# Editing a nanobody against a bacterial PepSY-like protein

The starting design is a nanobody that sets its three binding loops, the CDRs, against a helix and neighboring strand and loop residues of a bacterial beta-lactamase-inhibitor-like PepSY-like domain-containing protein.

Target sequence: MRILTLVLSLLIFNLNIQAQSKEEPKNNLNKTLEQLQITFPNLQYWGTDNNVVRYKYEDNILFELKNNRVISEFMTVEGEGNYPYDWYTAMTNAFYKTNYTHILKGDNGNTFIYSYFSVYISYSDRSNTASIMYDLLPKYK

Starting nanobody: QLQLVESGGGLVQAGGSMRLSCAASRNSDFFLMGWHRQAPGKQRELVAKILGPGKKYADSVKGRFTISRDNTKNTVYLQMNSLKVEDTAVYYCAAGGFGSPRPYWGQGTQVTVSS

Modelled complex:
Amino acid sequence: MRILTLVLSLLIFNLNIQAQSKEEPKNNLNKTLEQLQITFPNLQYWGTDNNVVRYKYEDNILFELKNNRVISEFMTVEGEGNYPYDWYTAMTNAFYKTNYTHILKGDNGNTFIYSYFSVYISYSDRSNTASIMYDLLPKYK
Amino acid sequence: QLQLVESGGGLVQAGGSMRLSCAASRNSDFFLMGWHRQAPGKQRELVAKILGPGKKYADSVKGRFTISRDNTKNTVYLQMNSLKVEDTAVYYCAAGGFGSPRPYWGQGTQVTVSS
């Protein structure tokens, strides 16, 4: 009786671990300009082309909006020494722990695919620059 | 604005110990926290860093210095033991956040090791 109770407790514990789901990565997709400005004060208008409005935050973040909704967010990571590569490896490792459906592996980076968006994380050795791009899948733009 | 504030520096005898602290002014999810130092007439060099689960030390401090982190206080520490005169420098805290395109730097704290 007590041995069976212990085995069931261990089995239930393992099932609960396996049932835990990974989280969706935080992003700014689908936010309005007003919502963006709460987090990113002093966004700079950067141009409009084919109904896509671009805003820049400082030197390194670019938002693209369509119908006043964020459809993509791009950030570059620059610096001396190993900082961009350290960022790239840390960010990639963090994204392996998210709820992606599949990964498209490439020479300079990986694309993590989710239900309504993708995330491309890359590093360029030639420029010593890392980047991340969040992008709504085409059917949701 | 996010600030890193170092404390704990000062004057210490060779062979002594000292603990540096660096606190972030607000909560951030840092993937990298570490210490650099710059001695007079020298370039700034890495002393120790925490990158994810891993720690890395400069060869000159291995076995003598220990880096540690308290995520509940957004604080990184540098325990410095068996200090040598050549450890005399301004020590800078550095941190890298996932949303930050560049590392944050503290203002520095002077460590002086006298013989």

Numbering runs sequentially along each chain and follows no antibody scheme. All structures and binding effects here are predictions, not measurements, and may be mistaken.

In CDR1, Phe31 lies across the target helix while Leu32 touches target Tyr83. In CDR2, Lys49 forms a salt bridge with target Asp86, and Leu51 rests against that same residue. CDR3 runs from the helix to target Asn60 and Glu78. Each step makes one edit to the running best, initially this nanobody.

## Phenylalanine 98 to leucine

Phe98 in CDR3 makes a backbone hydrogen bond to target Trp87 and rests on target Ala90 and Met91. What happens with leucine in its place?

The modelled interface deteriorates, and the edit is dropped. The variant has no reliable placement, perhaps because the smaller side chain supports this loop less well.

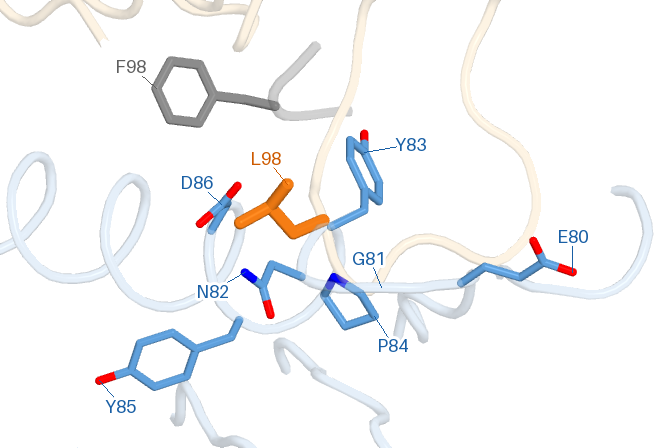
Phenylalanine 98 (gray) to leucine (orange), overlaid on the earlier pose, with target residues Glu80 through Asp86 in blue. Each close-up shows one of several predicted models, with close polar atoms joined by dashes; only those that persist from model to model count as bonds in the text.

## Proline 103 to methionine

Pro103 in CDR3 sits against target Tyr83. How does a long, flexible methionine fare there?

It is disfavored by the calculation, so proline stays. No dependable pose emerges. Proline's ring may both restrain the loop and offer the tyrosine a compact surface.

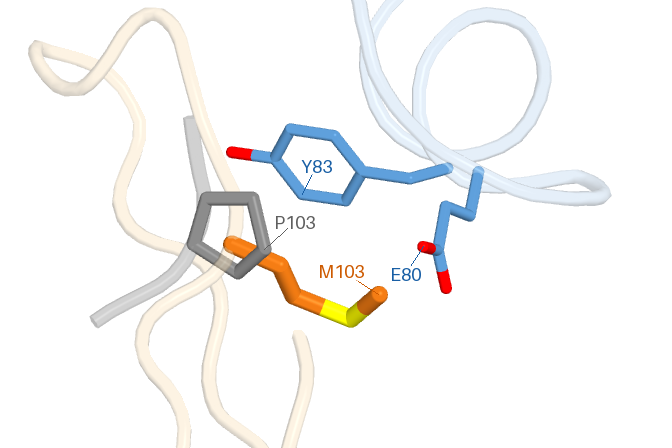
Proline 103 to methionine, with target Glu80 and Tyr83.

## Serine 100 to isoleucine

Ser100 in CDR3 makes a backbone hydrogen bond to target Tyr83. What does a hydrophobic isoleucine do?

The prediction is essentially unchanged, and the running best keeps serine. The bond survives, as a backbone interaction can. Binder Pro101 gains contact with target Met75, and binder Arg102 with target Glu78, but binder Phe31 loses target Tyr83 and Asp86, and binder Phe98 loses target Ala90. These shifts may cancel out.

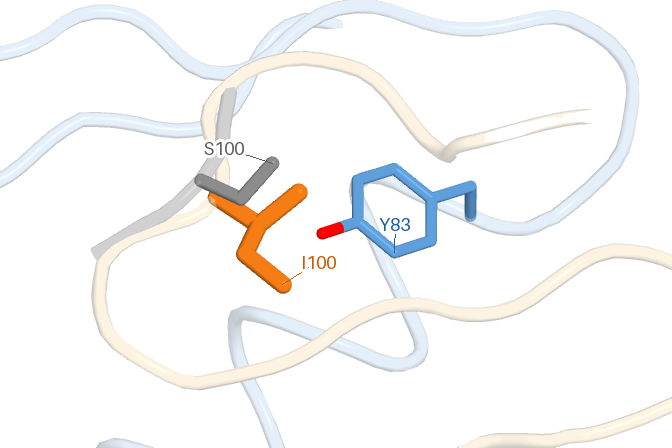
Serine 100 to isoleucine, with target Tyr83.

## Phenylalanine 31 to arginine

Phe31 in CDR1 covers target Tyr83, Asp86, Trp87 and Ala90. How does arginine suit this partly acidic patch?

The result is a predicted loss, and phenylalanine remains. The variant's position is uncertain. Any attraction to the aspartate probably fails to repay the lost ring packing.

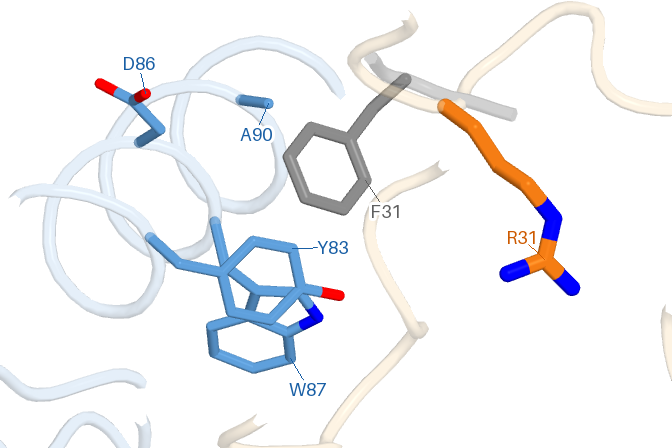
Phenylalanine 31 to arginine, overlaid on the earlier pose, with target Tyr83, Asp86, Trp87 and Ala90.

## Phenylalanine 31 to tyrosine

What if the ring of binder Phe31, lying on those same helix residues, acquires the hydroxyl of tyrosine?

The modelled interaction gets weaker, and the edit is set aside. The complex cannot be placed with confidence. The hydroxyl may lack room or a hydrogen-bonding partner.

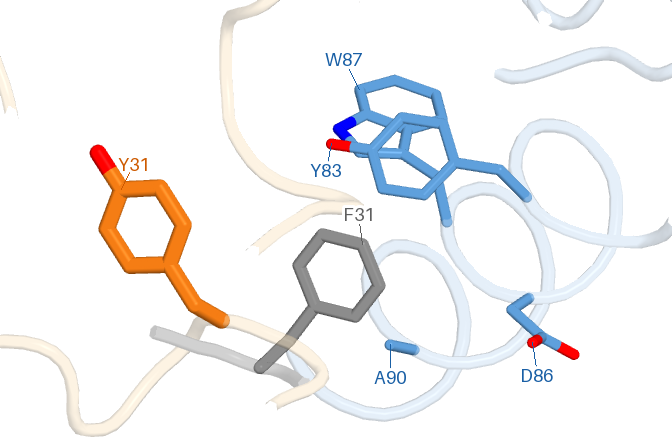
Phenylalanine 31 to tyrosine, overlaid on the earlier pose, beside target Tyr83, Asp86, Trp87 and Ala90.

## Glycine 96 to valine

Gly96 in CDR3 only grazes target Tyr83. What comes of putting valine here?

The calculation disfavors it, leaving glycine in place. With no trustworthy pose, the cause is unclear, though a branched side chain could crowd the base of the loop or restrict its backbone.

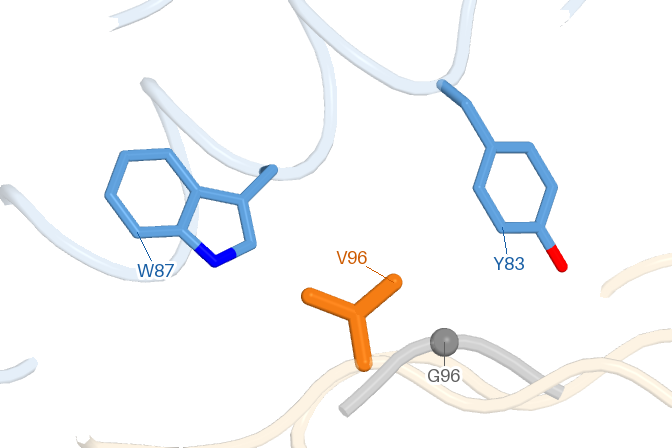
Glycine 96 to valine, with target Tyr83 and Trp87.

## Phenylalanine 31 to proline

Binder Phe31 spans the target helix from Tyr83 to Ala90. How does the ring of proline compare?

The modelled interface deteriorates, so the running best stands. No clear binding arrangement appears. Proline is probably too short to cover the patch and may also bend CDR1.

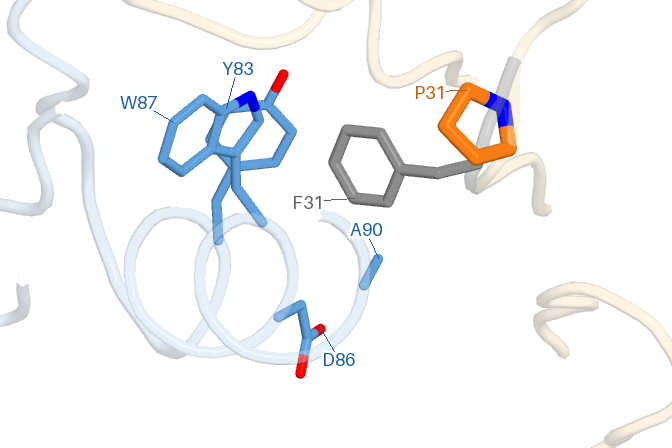
Phenylalanine 31 to proline, overlaid on the earlier pose, near target Tyr83, Asp86, Trp87 and Ala90.

## Arginine 102 to threonine

Arg102 in CDR3 hydrogen-bonds to target Asn60. What follows with threonine, another polar residue?

A predicted loss follows, and arginine is retained. The variant's contacts are unresolved. Threonine likely lacks the reach, and it removes a positive charge near target Asp59 and Glu78.

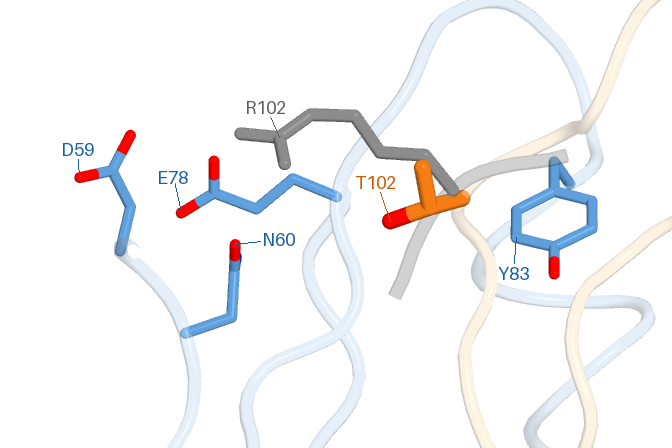
Arginine 102 to threonine, overlaid on the earlier pose, with target Asp59, Asn60, Glu78 and Tyr83.

## Proline 103 to phenylalanine

Binder Pro103 leans on target Tyr83. What is the effect of offering that tyrosine an aromatic partner, phenylalanine?

The modelled interaction weakens, and proline stays. There is no reliable pose to show ring stacking. Extra bulk or a looser backbone could be responsible.

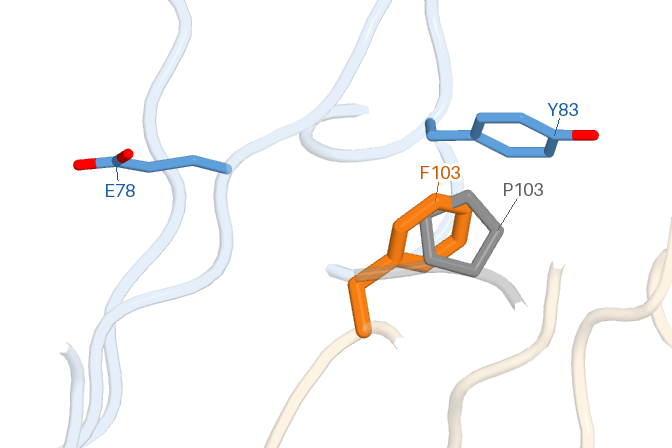
Proline 103 to phenylalanine, with target Glu78 and Tyr83.

## Glycine 97 to isoleucine

Gly97 in CDR3 just brushes target Tyr83 and Trp87. How does the design respond to isoleucine?

The modelled interface improves, and this variant becomes the running best. Ile97 touches the same residues just as lightly, and the backbone hydrogen bond between binder Pro101 and target Glu78 disappears, so the contacts do not explain the gain. Replacing a flexible glycine may steady the loop.

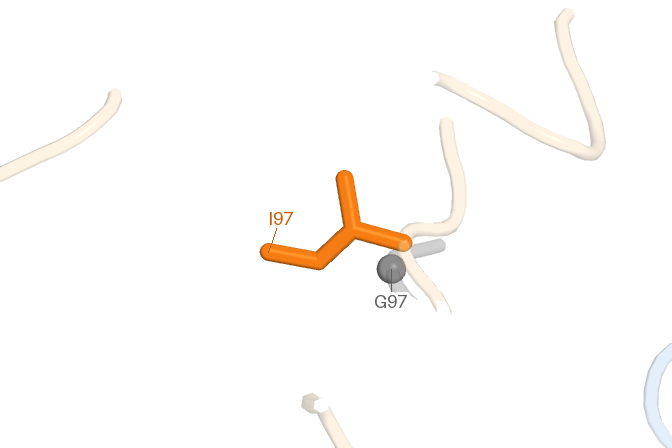
Glycine 97 to isoleucine, with no target residue near enough to draw.

## Leucine 51 to phenylalanine

Leu51 in CDR2 rests against target Asp86. What does the larger phenylalanine bring?

It brings a large predicted loss and is discarded. The nanobody has no well-defined placement. The rigid ring may crowd the helix or disturb the salt bridge from binder Lys49 to that aspartate.

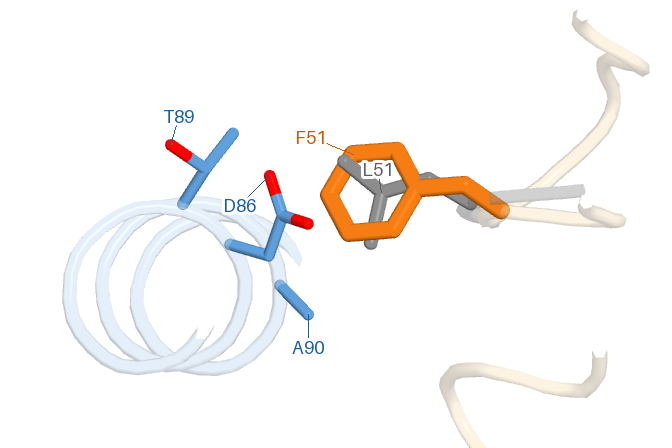
Leucine 51 to phenylalanine, with target Asp86, Thr89 and Ala90.

## Phenylalanine 98 to tyrosine

Binder Phe98 now presses on target Trp87, Ala90 and Met91, keeping its backbone hydrogen bond to the tryptophan. How does tyrosine fare?

The edit is disfavored by the calculation and left behind. Its pose is uncertain, but a longer, polar-tipped ring plausibly fits this hydrophobic surface poorly.

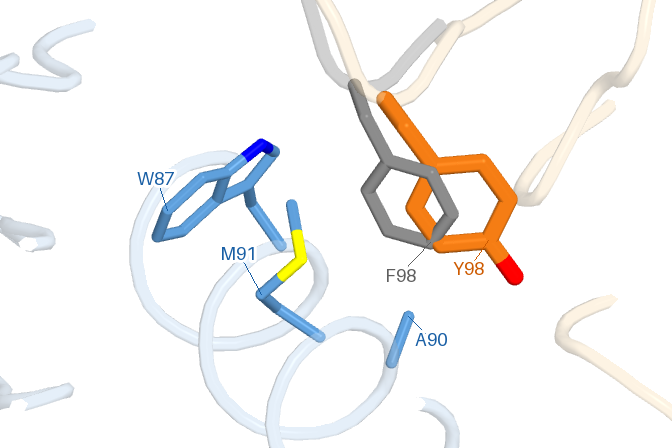
Phenylalanine 98 to tyrosine, with target Trp87, Ala90 and Met91.

## Phenylalanine 31 to lysine

Binder Phe31 still contacts target Tyr83, Asp86, Trp87 and Ala90. What happens when lysine takes over?

The modelled interaction gets much weaker, so phenylalanine is kept. No convincing pose is found. Taken with arginine, tyrosine and proline, this suggests that the patch prefers a broad, wholly nonpolar side chain.

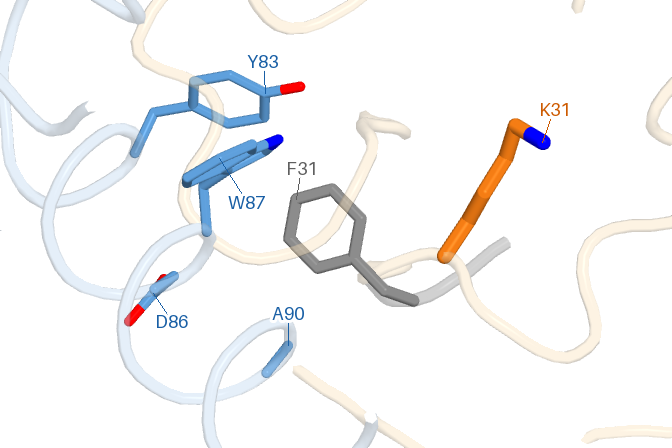
Phenylalanine 31 to lysine, overlaid on the earlier pose, with target Tyr83, Asp86, Trp87 and Ala90.

## Phenylalanine 98 to leucine, beside Ile97

Binder Phe98 lies on target Trp87, Ala90 and Met91, with a backbone hydrogen bond to the first. What does leucine do now that its neighbor is isoleucine?

This time it yields a predicted gain and joins Ile97 in the running best. Leu98 stops packing against the tryptophan but preserves the other interactions.

Elsewhere, binder Pro101 regains its backbone bond to target Glu78, and binder Leu32 shifts from target Tyr83 to Asp86. Binder Arg102 trades a salt bridge with target Asp59 for a hydrogen bond to target Asn60, while binder Ser100 loses its bond to target Tyr83. Only Ile97 distinguishes this variant from the first step's, so it probably shapes the loop in a way that suits leucine.

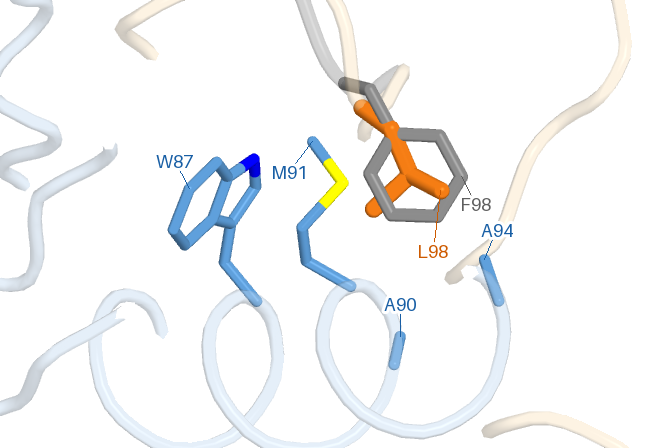
Phenylalanine 98 to leucine, with target Trp87, Ala90, Met91 and Ala94.

## Leucine 98 to valine

Binder Leu98 touches target Ala90 and Met91 and bonds through its backbone to target Trp87. What if it shortens to valine?

The modelled interface deteriorates sharply, and leucine stays. The variant cannot be reliably positioned. Valine branches closer to the backbone and may not reach the helix surface.

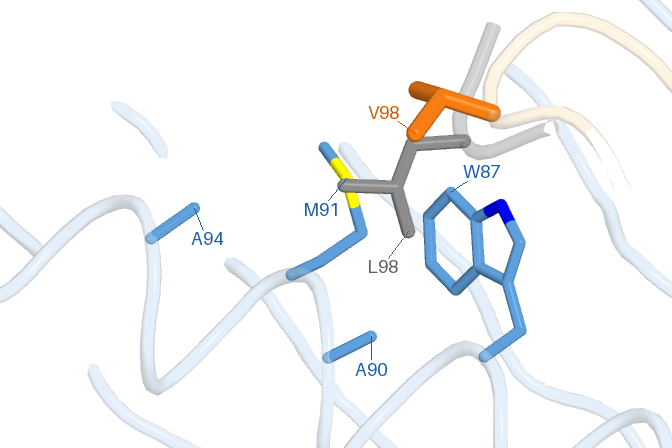
Leucine 98 to valine, with target Trp87, Ala90, Met91 and Ala94.

## Proline 103 to glycine

Binder Pro103 remains against target Tyr83. How does glycine, with no side chain, compare?

The calculation strongly disfavors it, and the running best is unchanged. Its contacts cannot be assigned. Since both larger and smaller replacements lose ground, proline's particular shape and stiffness probably matter.

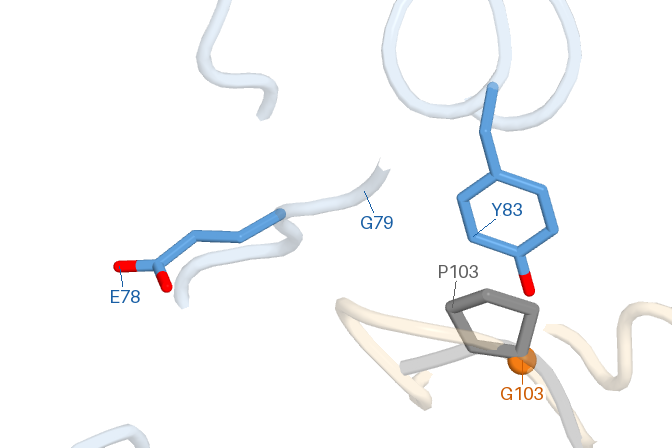
Proline 103 to glycine, overlaid on the earlier pose, with target Glu78, Gly79 and Tyr83.

## Proline 53 to aspartate

Pro53 in CDR2 has no consistent contact with the target. What does a negatively charged aspartate change?

The modelled interaction gets stronger, and the edit is carried forward. Asp53 has no regular target partner either, so direct contacts offer no explanation. An effect on the shape of CDR2 is possible.

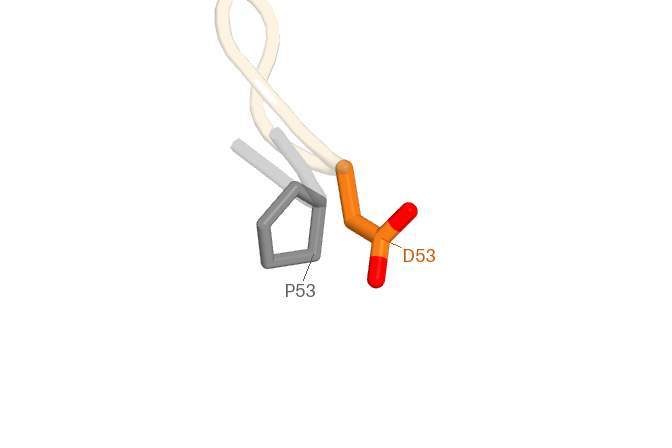
Proline 53 to aspartate, with no target residue close enough to show.

## The resulting design

The best design overall combines glycine 97 to isoleucine, phenylalanine 98 to leucine and proline 53 to aspartate. The calculation favors it far above the start and places its interface with confidence.

Final nanobody: QLQLVESGGGLVQAGGSMRLSCAASRNSDFFLMGWHRQAPGKQRELVAKILGDGKKYADSVKGRFTISRDNTKNTVYLQMNSLKVEDTAVYYCAAGILGSPRPYWGQGTQVTVSS

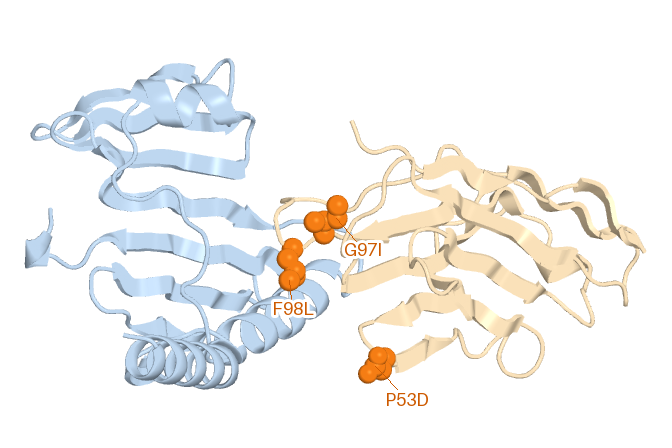
The whole final complex, with the target pale blue, the binder pale orange and side chains that differ from the start as orange spheres.

## What this target wants from a binder

On the target helix, the predictions favor closely fitted nonpolar side chains: binder Phe31 across target Tyr83, Asp86, Trp87 and Ala90, binder Leu98 on target Ala90 and Met91, and binder Pro103 against target Tyr83. Target Asp86 takes a salt bridge from binder Lys49, with packing from binder Leu32 and Leu51.

Beside the helix, the modelled interface pairs positive charges with acidic loop residues. Binder Arg102 forms a salt bridge with target Glu78 and a hydrogen bond with target Asn60. In the nanobody framework, Arg44 pairs with target Glu80, which binder Trp105 also touches. Binder Pro101 lies on target Asn60 and Met75 and bonds backbone to backbone with target Glu78.

The predictions also favor binder Ile97 and Asp53, despite little or no direct contact, and prefer Leu98 to phenylalanine only with Ile97 present. In the binder, they argue against arginine, lysine, tyrosine or proline at 31; phenylalanine at 51; valine at 96; tyrosine or valine at 98; threonine at 102; and methionine, phenylalanine or glycine at 103.